Engineer: How does a nanobody grip a site made mostly of loops, where tryptophan and proline rings lie among charged side chains? The target is the MmcQ/YjbR family DNA-binding protein from Proteiniclasticum sp. QWL-01.

Target: MAIHKSDQFSQRIRDVIEADWSVRPDRPWPDQPRYEVFRHQLSGKWFGVMMVIAGDKIGLAGPDPAAILNLKGDPLQISFLLCQPGFRPAWHMNKKHWFTVLLDGTVGIEPIRELIRISHGLTE

Starting nanobody: EVQLQASGGGLVQAGGSLRLSCAASRSISSFIVMGWYRQAPGKQRELVASISSKGKTDYPDSVKGRFAISRDNAENTVYLQMNSLKPEDTAVYYCNTITYDMEEFWGQGTQVTVSS

The predicted pose of the binder on its target:
């Protein structure tokens, strides 16, 4: 798997979040340096969690690293998204209110930007 | 449910020290991570120290070498020792924890004010 391509895509997502919301990620887990949290500035609530995990943990073939972004959505929206390529049930988060998008280019930047906007609004 | 009580803030002169305490309502050995954040007016809340259940710590460059996080499992308390304080360290300081279920809990803020 081309982890370099996913790293570049992940960086584009971070750049979008900083451009649109003036939010840089933090890394609250000393043991998990690839886990990043995007927070509202005032409340500190999470609107996105970016991770690199073994691909087979989210149903991909083999254990190669996969970059993912967890976002909040309403349950009806999530049920629709899970029918589309590049989406998975939330990794480690509440599956009724969160979902996972793969950061491998299957879903383009602009759809992801809109999903981030929705998550940001739902977590205000 | 986790409740956190932060204390130890106050007014201190530049170059001085403060020790913040964060007492938890249940055993801190059961949390993945505990941390201290700070927020100055108009700025993003920023992580200043974190400690894992295994004792690994991390600090941003802005406080590395001046701040030290530690924990006392017997007291269910995490500490932040802040040395060589600067006016730029003035902020409300919050402790938090993240559980294995990826839920985050925050304490009330404690004000730290560093005068020149």
């Amino acid at each position: 798997m081309a982890i370099h391509k996913s790293d570049q895509f992940s960086q584009r997502i971070r750049d979008v979040i900083e451009a649109d919301w003036s939010v840089r990620p933090d890394r609250p887990w000393p043991d998990q340096p690839r886990y990043e949290v995007f927070r509202h500035q005032l409340s500190g609530k999470w609107f996105g969690v970016m991770m690199v995990i073994a691909g087979d943990k989210i149903g991909l073939a083999g254990p190669d690293p996969a970059a993912i972004l967890n976002l909040k959505g309403d349950p009806l929206q999530i049920s629709f998204l899970l029918c589309q390529p590049g989406f998975r049930p939330a990794w480690h988060m509440n599956k009724k209110h969160w979902f996972t998008v793969l950061l491998d280019g299957t879903v383009g930047i602009e759809p992801i930007r809109e999903l981030i906007r929705i998550s940001h609004g739902l977590t205000e | 449910e986790v409740q956190l009580q932060a204390s130890g803030g106050g007014l201190v002169q530049a170059g001085g020290s403060l020790r913040l305490s964060c007492a938890a309502s249940r055993s801190i050995s059961s949390f993945i991570v505990m941390g201290w954040y700070r927020q100055a007016p108009g700025k993003q809340r920023e992580l200043v120290a974190s400690i894992s259940s295994k004792g690994k710590t991390d600090y941003p460059d802005s406080v590395k070498g001046r701040f030290a996080i530690s924990r006392d499992n017997a007291e269910n308390t995490v500490y932040l020792q802040m040395n060589s304080l600067k006016p730029e360290d003035t902020a409300v300081y919050y402790c938090n924890t993240i559980t294995y279920d990826m839920e985050e809990f925050w304490g009330q803020g404690t004000q730290v004010t560093v005068s020149s």

Analyst: It has to cover the rings while leaving the charges a partner or access to water. Every structure and outcome here reflects how a predictive model sees the interface, rather than a laboratory measurement. Numbering runs sequentially along each chain, without an antibody scheme.

Engineer: What do S52L and K56S do in CDR2?

Analyst: They are predicted to be severely damaging. Binder Ser52 and Lys56 originally rest against target Pro30, with the serine hydrogen-bonding to target Asp31. Leucine cannot make that bond, but the variant has no reliable placement, and either mutation could be responsible.

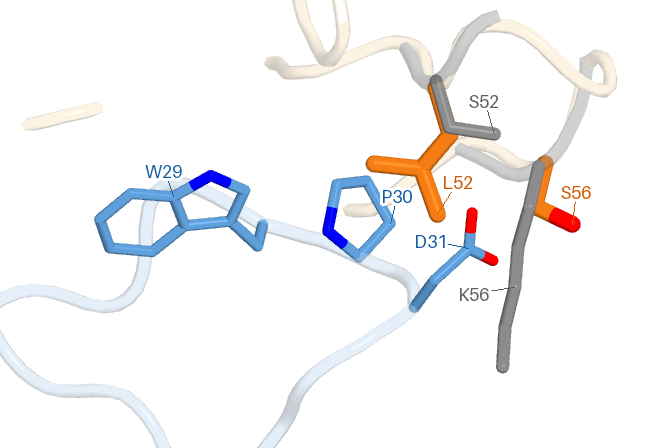
S52L and K56S overlaid on the earlier complex near target Trp29, Pro30 and Asp31, with old side chains gray, new ones orange and target residues blue. Dashes in these pictures mark polar contacts in a single prediction; the discussion ignores those that don't recur across predictions.

Engineer: And S50V with S52E?

Analyst: Heavy damage is predicted again, with no dependable structure. Both binder serines touch target Pro30, so larger residues may crowd it, and glutamate may repel target Asp31.

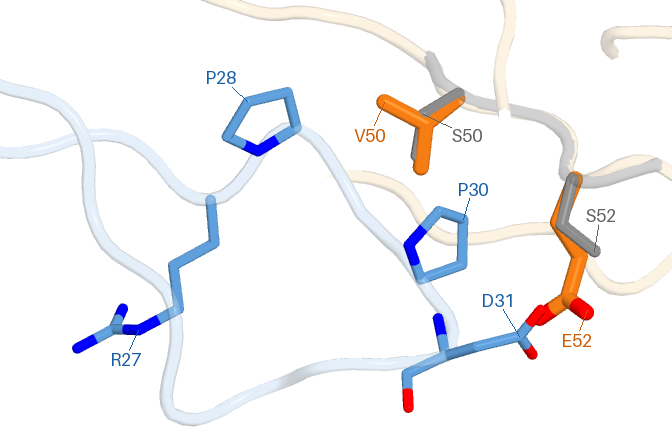
S50V and S52E overlaid on the earlier complex near target Pro30 and Asp31.

Engineer: What about E104D in CDR3?

Analyst: It is predicted to be advantageous and becomes the baseline. The shorter acid keeps the salt bridge to target Arg39 and still touches target Trp46, though its hydrogen bond to that ring goes, as does binder Met102's contact there. In the binder's framework, Leu47 now meets target Pro28, and Trp106 hydrogen-bonds to the backbone of target Gly44. Shortening the acid may let the framework settle closer.

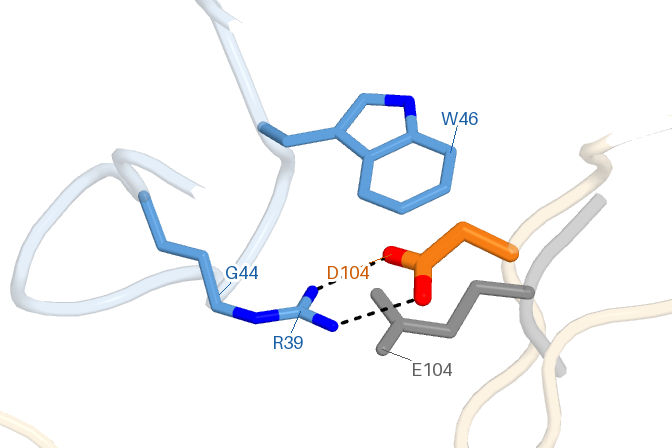
E104D beside target Arg39, Gly44 and Trp46.

Engineer: Then D104V?

Analyst: That is predicted to be severely damaging, leaving the binding arrangement uncertain. Valine cannot form the salt bridge with target Arg39, which suggests the charge matters.

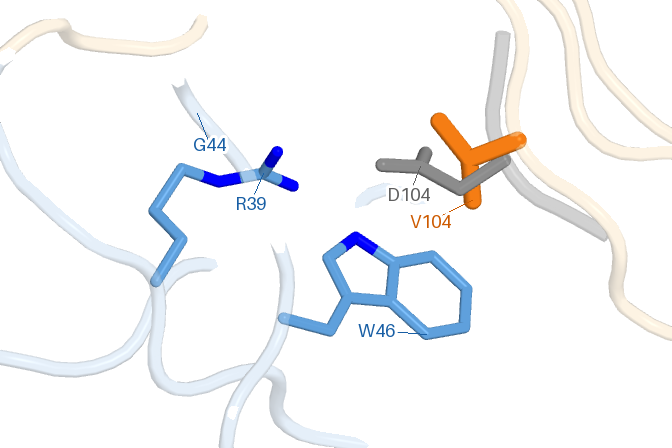
D104V beside target Arg39, Gly44 and Trp46.

Engineer: How does S52N fare with I98Y in CDR3?

Analyst: The pair is predicted to be very damaging, and no credible complex emerges. Binder Ile98 nestles against target Pro28, Trp29 and Trp46, where tyrosine may be too bulky. Asparagine could also disturb the bond to target Asp31.

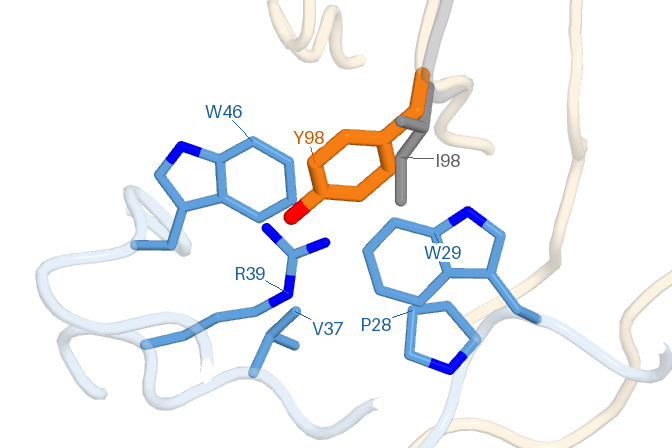
I98Y overlaid on the earlier complex near target Pro28, Trp29 and Trp46.

Engineer: What of I32R in CDR1, together with D104E?

Analyst: This round is predicted to be tolerated, about level with the baseline, which stays. Binder Arg32 keeps isoleucine's contact with target Trp29 and adds a salt bridge to target Asp31, while binder Ser52 loses its bond there. Glutamate regains the hydrogen bond to target Trp46, but the framework's Leu47 contact and its bond to target Gly44 disappear. Gains and losses may cancel.

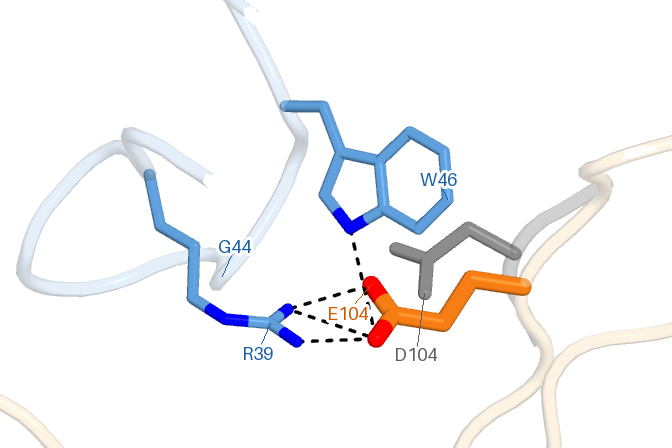
D104E beside target Arg39, Gly44 and Trp46.

Engineer: And I98V with M102F, both in CDR3?

Analyst: They are predicted to be damaging. Phenylalanine keeps methionine's contacts with target Trp29, Met51, His92 and Met93, and adds Tyr35 and Trp46. However, binder positions 98 and 47 lose target Pro28, and binder Tyr37 no longer lies against target Arg39. A wider reach in one place may not repay a looser fit elsewhere.

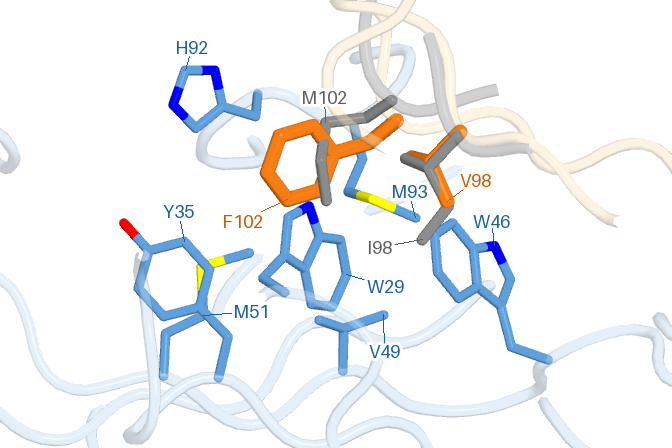
I98V and M102F among target Trp29, Tyr35, Trp46, His92 and Met93.

Engineer: Suppose I98V comes with D104L?

Analyst: The predicted damage is then severe, without a trustworthy structure. Leucine removes the charge facing target Arg39, a plausible cause, although trimming binder Ile98 may contribute.

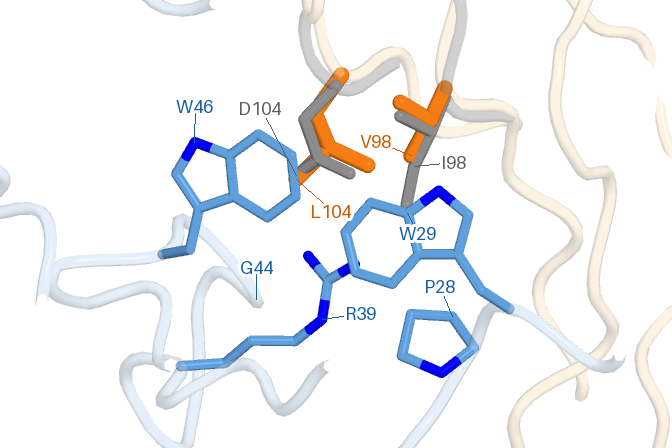
I98V and D104L overlaid on the earlier complex near target Pro28, Arg39 and Trp46.

Engineer: What about I51F in CDR2 with D104Y?

Analyst: These too are predicted to be highly damaging, and the nanobody cannot be placed reliably. Binder Ile51 only grazes target Pro30, so losing the salt bridge to target Arg39 seems the likelier explanation.

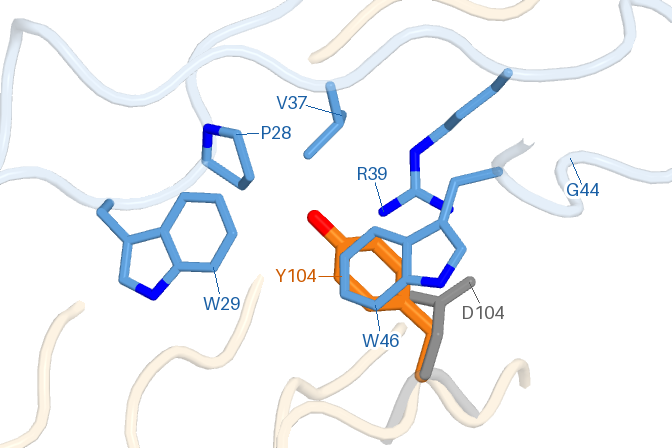
D104Y overlaid on the earlier complex near target Arg39 and Trp46.

Engineer: And I32F with T57S in CDR2?

Analyst: The combination is predicted to be advantageous, so both join Asp104 in the baseline. Binder Phe32 lies against target Trp29 as isoleucine did, position 57 still just brushes target Pro30, and binder Ser50 gains contact with target Pro28. Pairing aromatic rings may help, but neither mutation is tested alone.

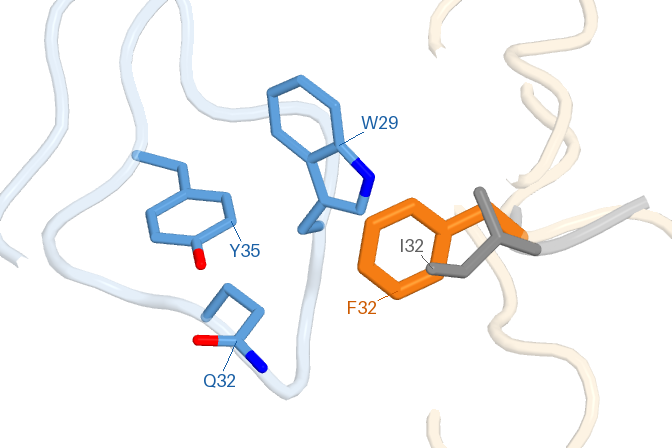
I32F beside target Trp29, Gln32 and Tyr35.

Engineer: What happens with D101S and D104N in CDR3?

Analyst: They are predicted to be strongly damaging, with no settled arrangement. Binder Asp101 hardly reaches target His92, whereas binder Asp104 pairs with target Arg39. Asparagine has roughly aspartate's shape without its charge, which again points to the salt bridge, though D101S may share the blame.

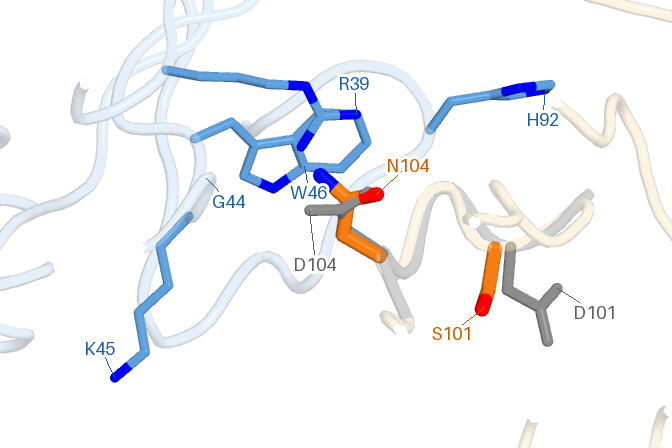
D101S and D104N overlaid on the earlier complex near target Arg39, Trp46 and His92.

Engineer: How about I98F with D101I?

Analyst: A very damaging result is predicted, and the geometry is unreliable. Like tyrosine, phenylalanine may overfill the space between target Pro28, Trp29 and Trp46. The effect of replacing binder Asp101 cannot be separated out.

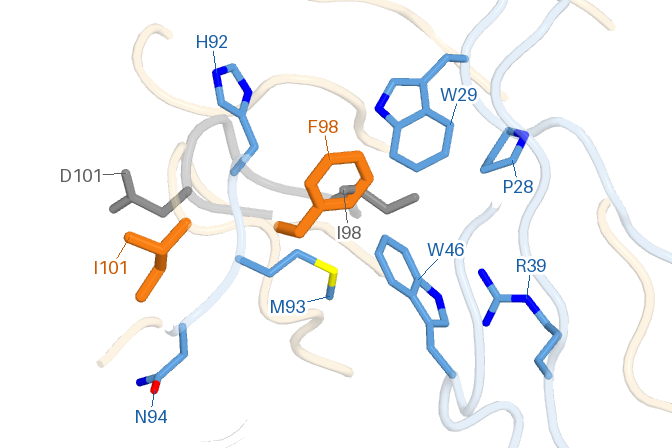
I98F and D101I near target Pro28, Trp29, Trp46 and His92.

Engineer: And D104I alone?

Analyst: It is predicted to be severely damaging, yielding no convincing complex. As with valine, a hydrocarbon beside target Trp46 apparently cannot replace an acid paired with target Arg39.

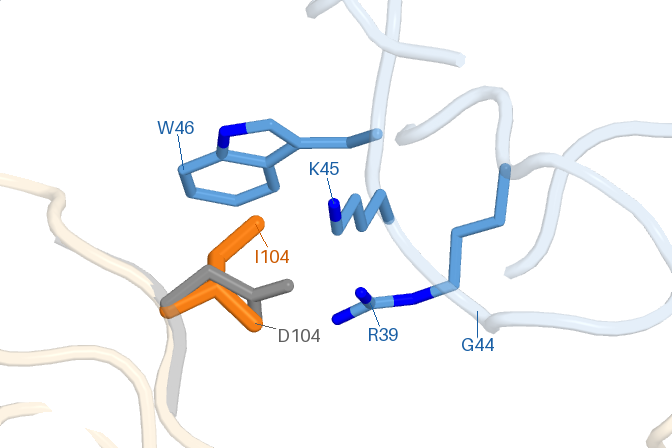
D104I overlaid on the earlier complex near target Arg39 and Trp46.

Engineer: What does K54H do in CDR2?

Analyst: This mutation is predicted to be highly damaging, leaving the placement unresolved. Binder Lys54 only skims target Asp31, so the contacts do not explain so large an effect.

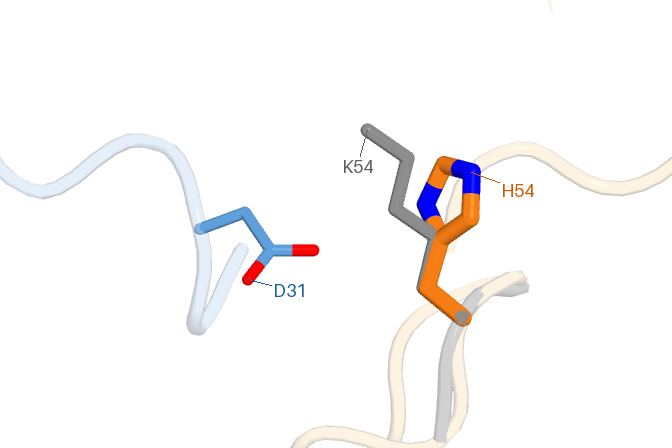
K54H overlaid on the earlier complex near target Asp31.

Engineer: And K56H with M102Q?

Analyst: Together they are predicted to be very damaging, with no dependable structure. In the baseline, binder Lys56 touches target Pro30 and Asp31, and binder Met102 touches target Trp29, Met51 and His92. Histidine gives up most of lysine's charge, and glutamine may be too polar for methionine's surroundings; either could matter.

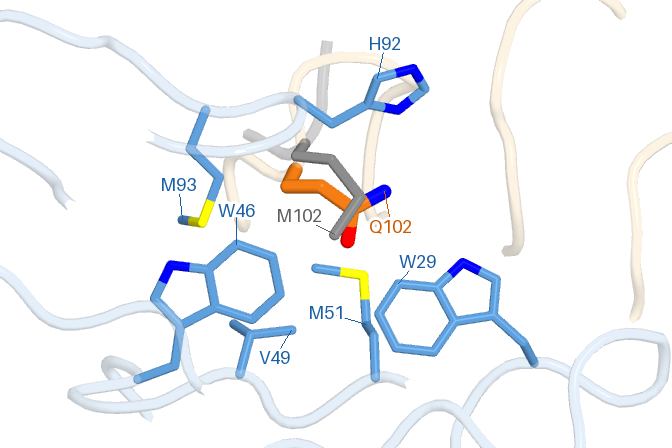
M102Q overlaid on the earlier complex near target Trp29, Met51 and His92.

Engineer: What about F32S and V33T in CDR1?

Analyst: They are predicted to be advantageous, and both are kept. Binder Ser32 trades nonpolar contact with target Trp29 for a hydrogen bond. Binder Thr33, shaped like valine, still sits against target Pro28 and Trp29 and adds a hydrogen bond to the Pro28 backbone. Binder Ser50 loses its own contact and backbone bond with that proline. The new hydroxyls seem to suit this loop's polar atoms, though their separate contributions are unknown.

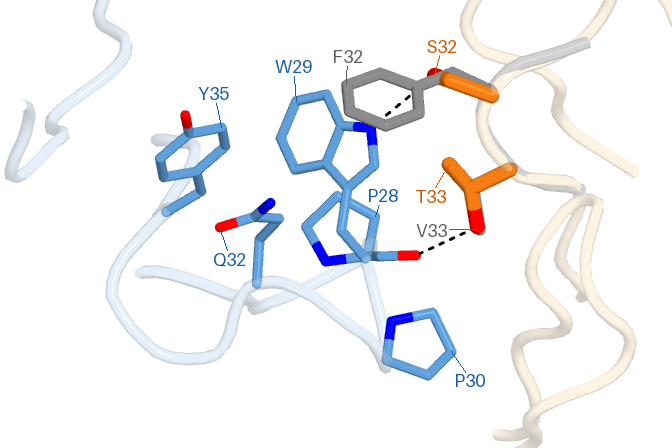
F32S and V33T beside target Pro28, Trp29 and Pro30.

Engineer: Which design is best overall?

Analyst: This one, carrying I32S, V33T, T57S and E104D relative to the start. It is predicted to be far better than the starting nanobody, with a confidently modelled interface.

Final nanobody: EVQLQASGGGLVQAGGSLRLSCAASRSISSFSTMGWYRQAPGKQRELVASISSKGKSDYPDSVKGRFAISRDNAENTVYLQMNSLKPEDTAVYYCNTITYDMEDFWGQGTQVTVSS

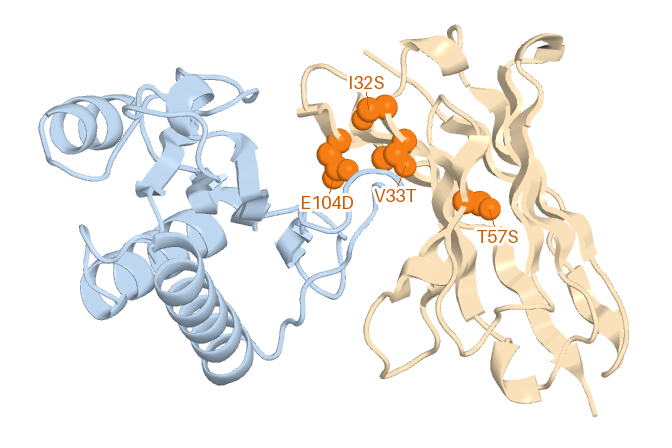
The whole final complex, with the target pale blue, the binder pale orange and side chains that differ from the start as orange spheres.

Engineer: So what does this target want from a binder?

Analyst: The predictions most clearly favor an acid at binder position 104, preferably aspartate, facing target Arg39. They also favor moderately sized nonpolar residues, Ile98 and Met102, against the target's rings, and the hydroxyl pair Ser32 and Thr33 along target Pro28 and Trp29. Binder Ser52 and Lys56 cover target Pro30 and Asp31. The binder's framework supplies hydrogen bonds through Tyr37, Gln39, Arg45 and Trp106, although no round varies these.

The predictions disfavor a neutral residue at binder position 104 and histidine at 54. Aromatic residues at 98 and larger side chains at 52 also look worth avoiding, though that evidence comes only from paired mutations.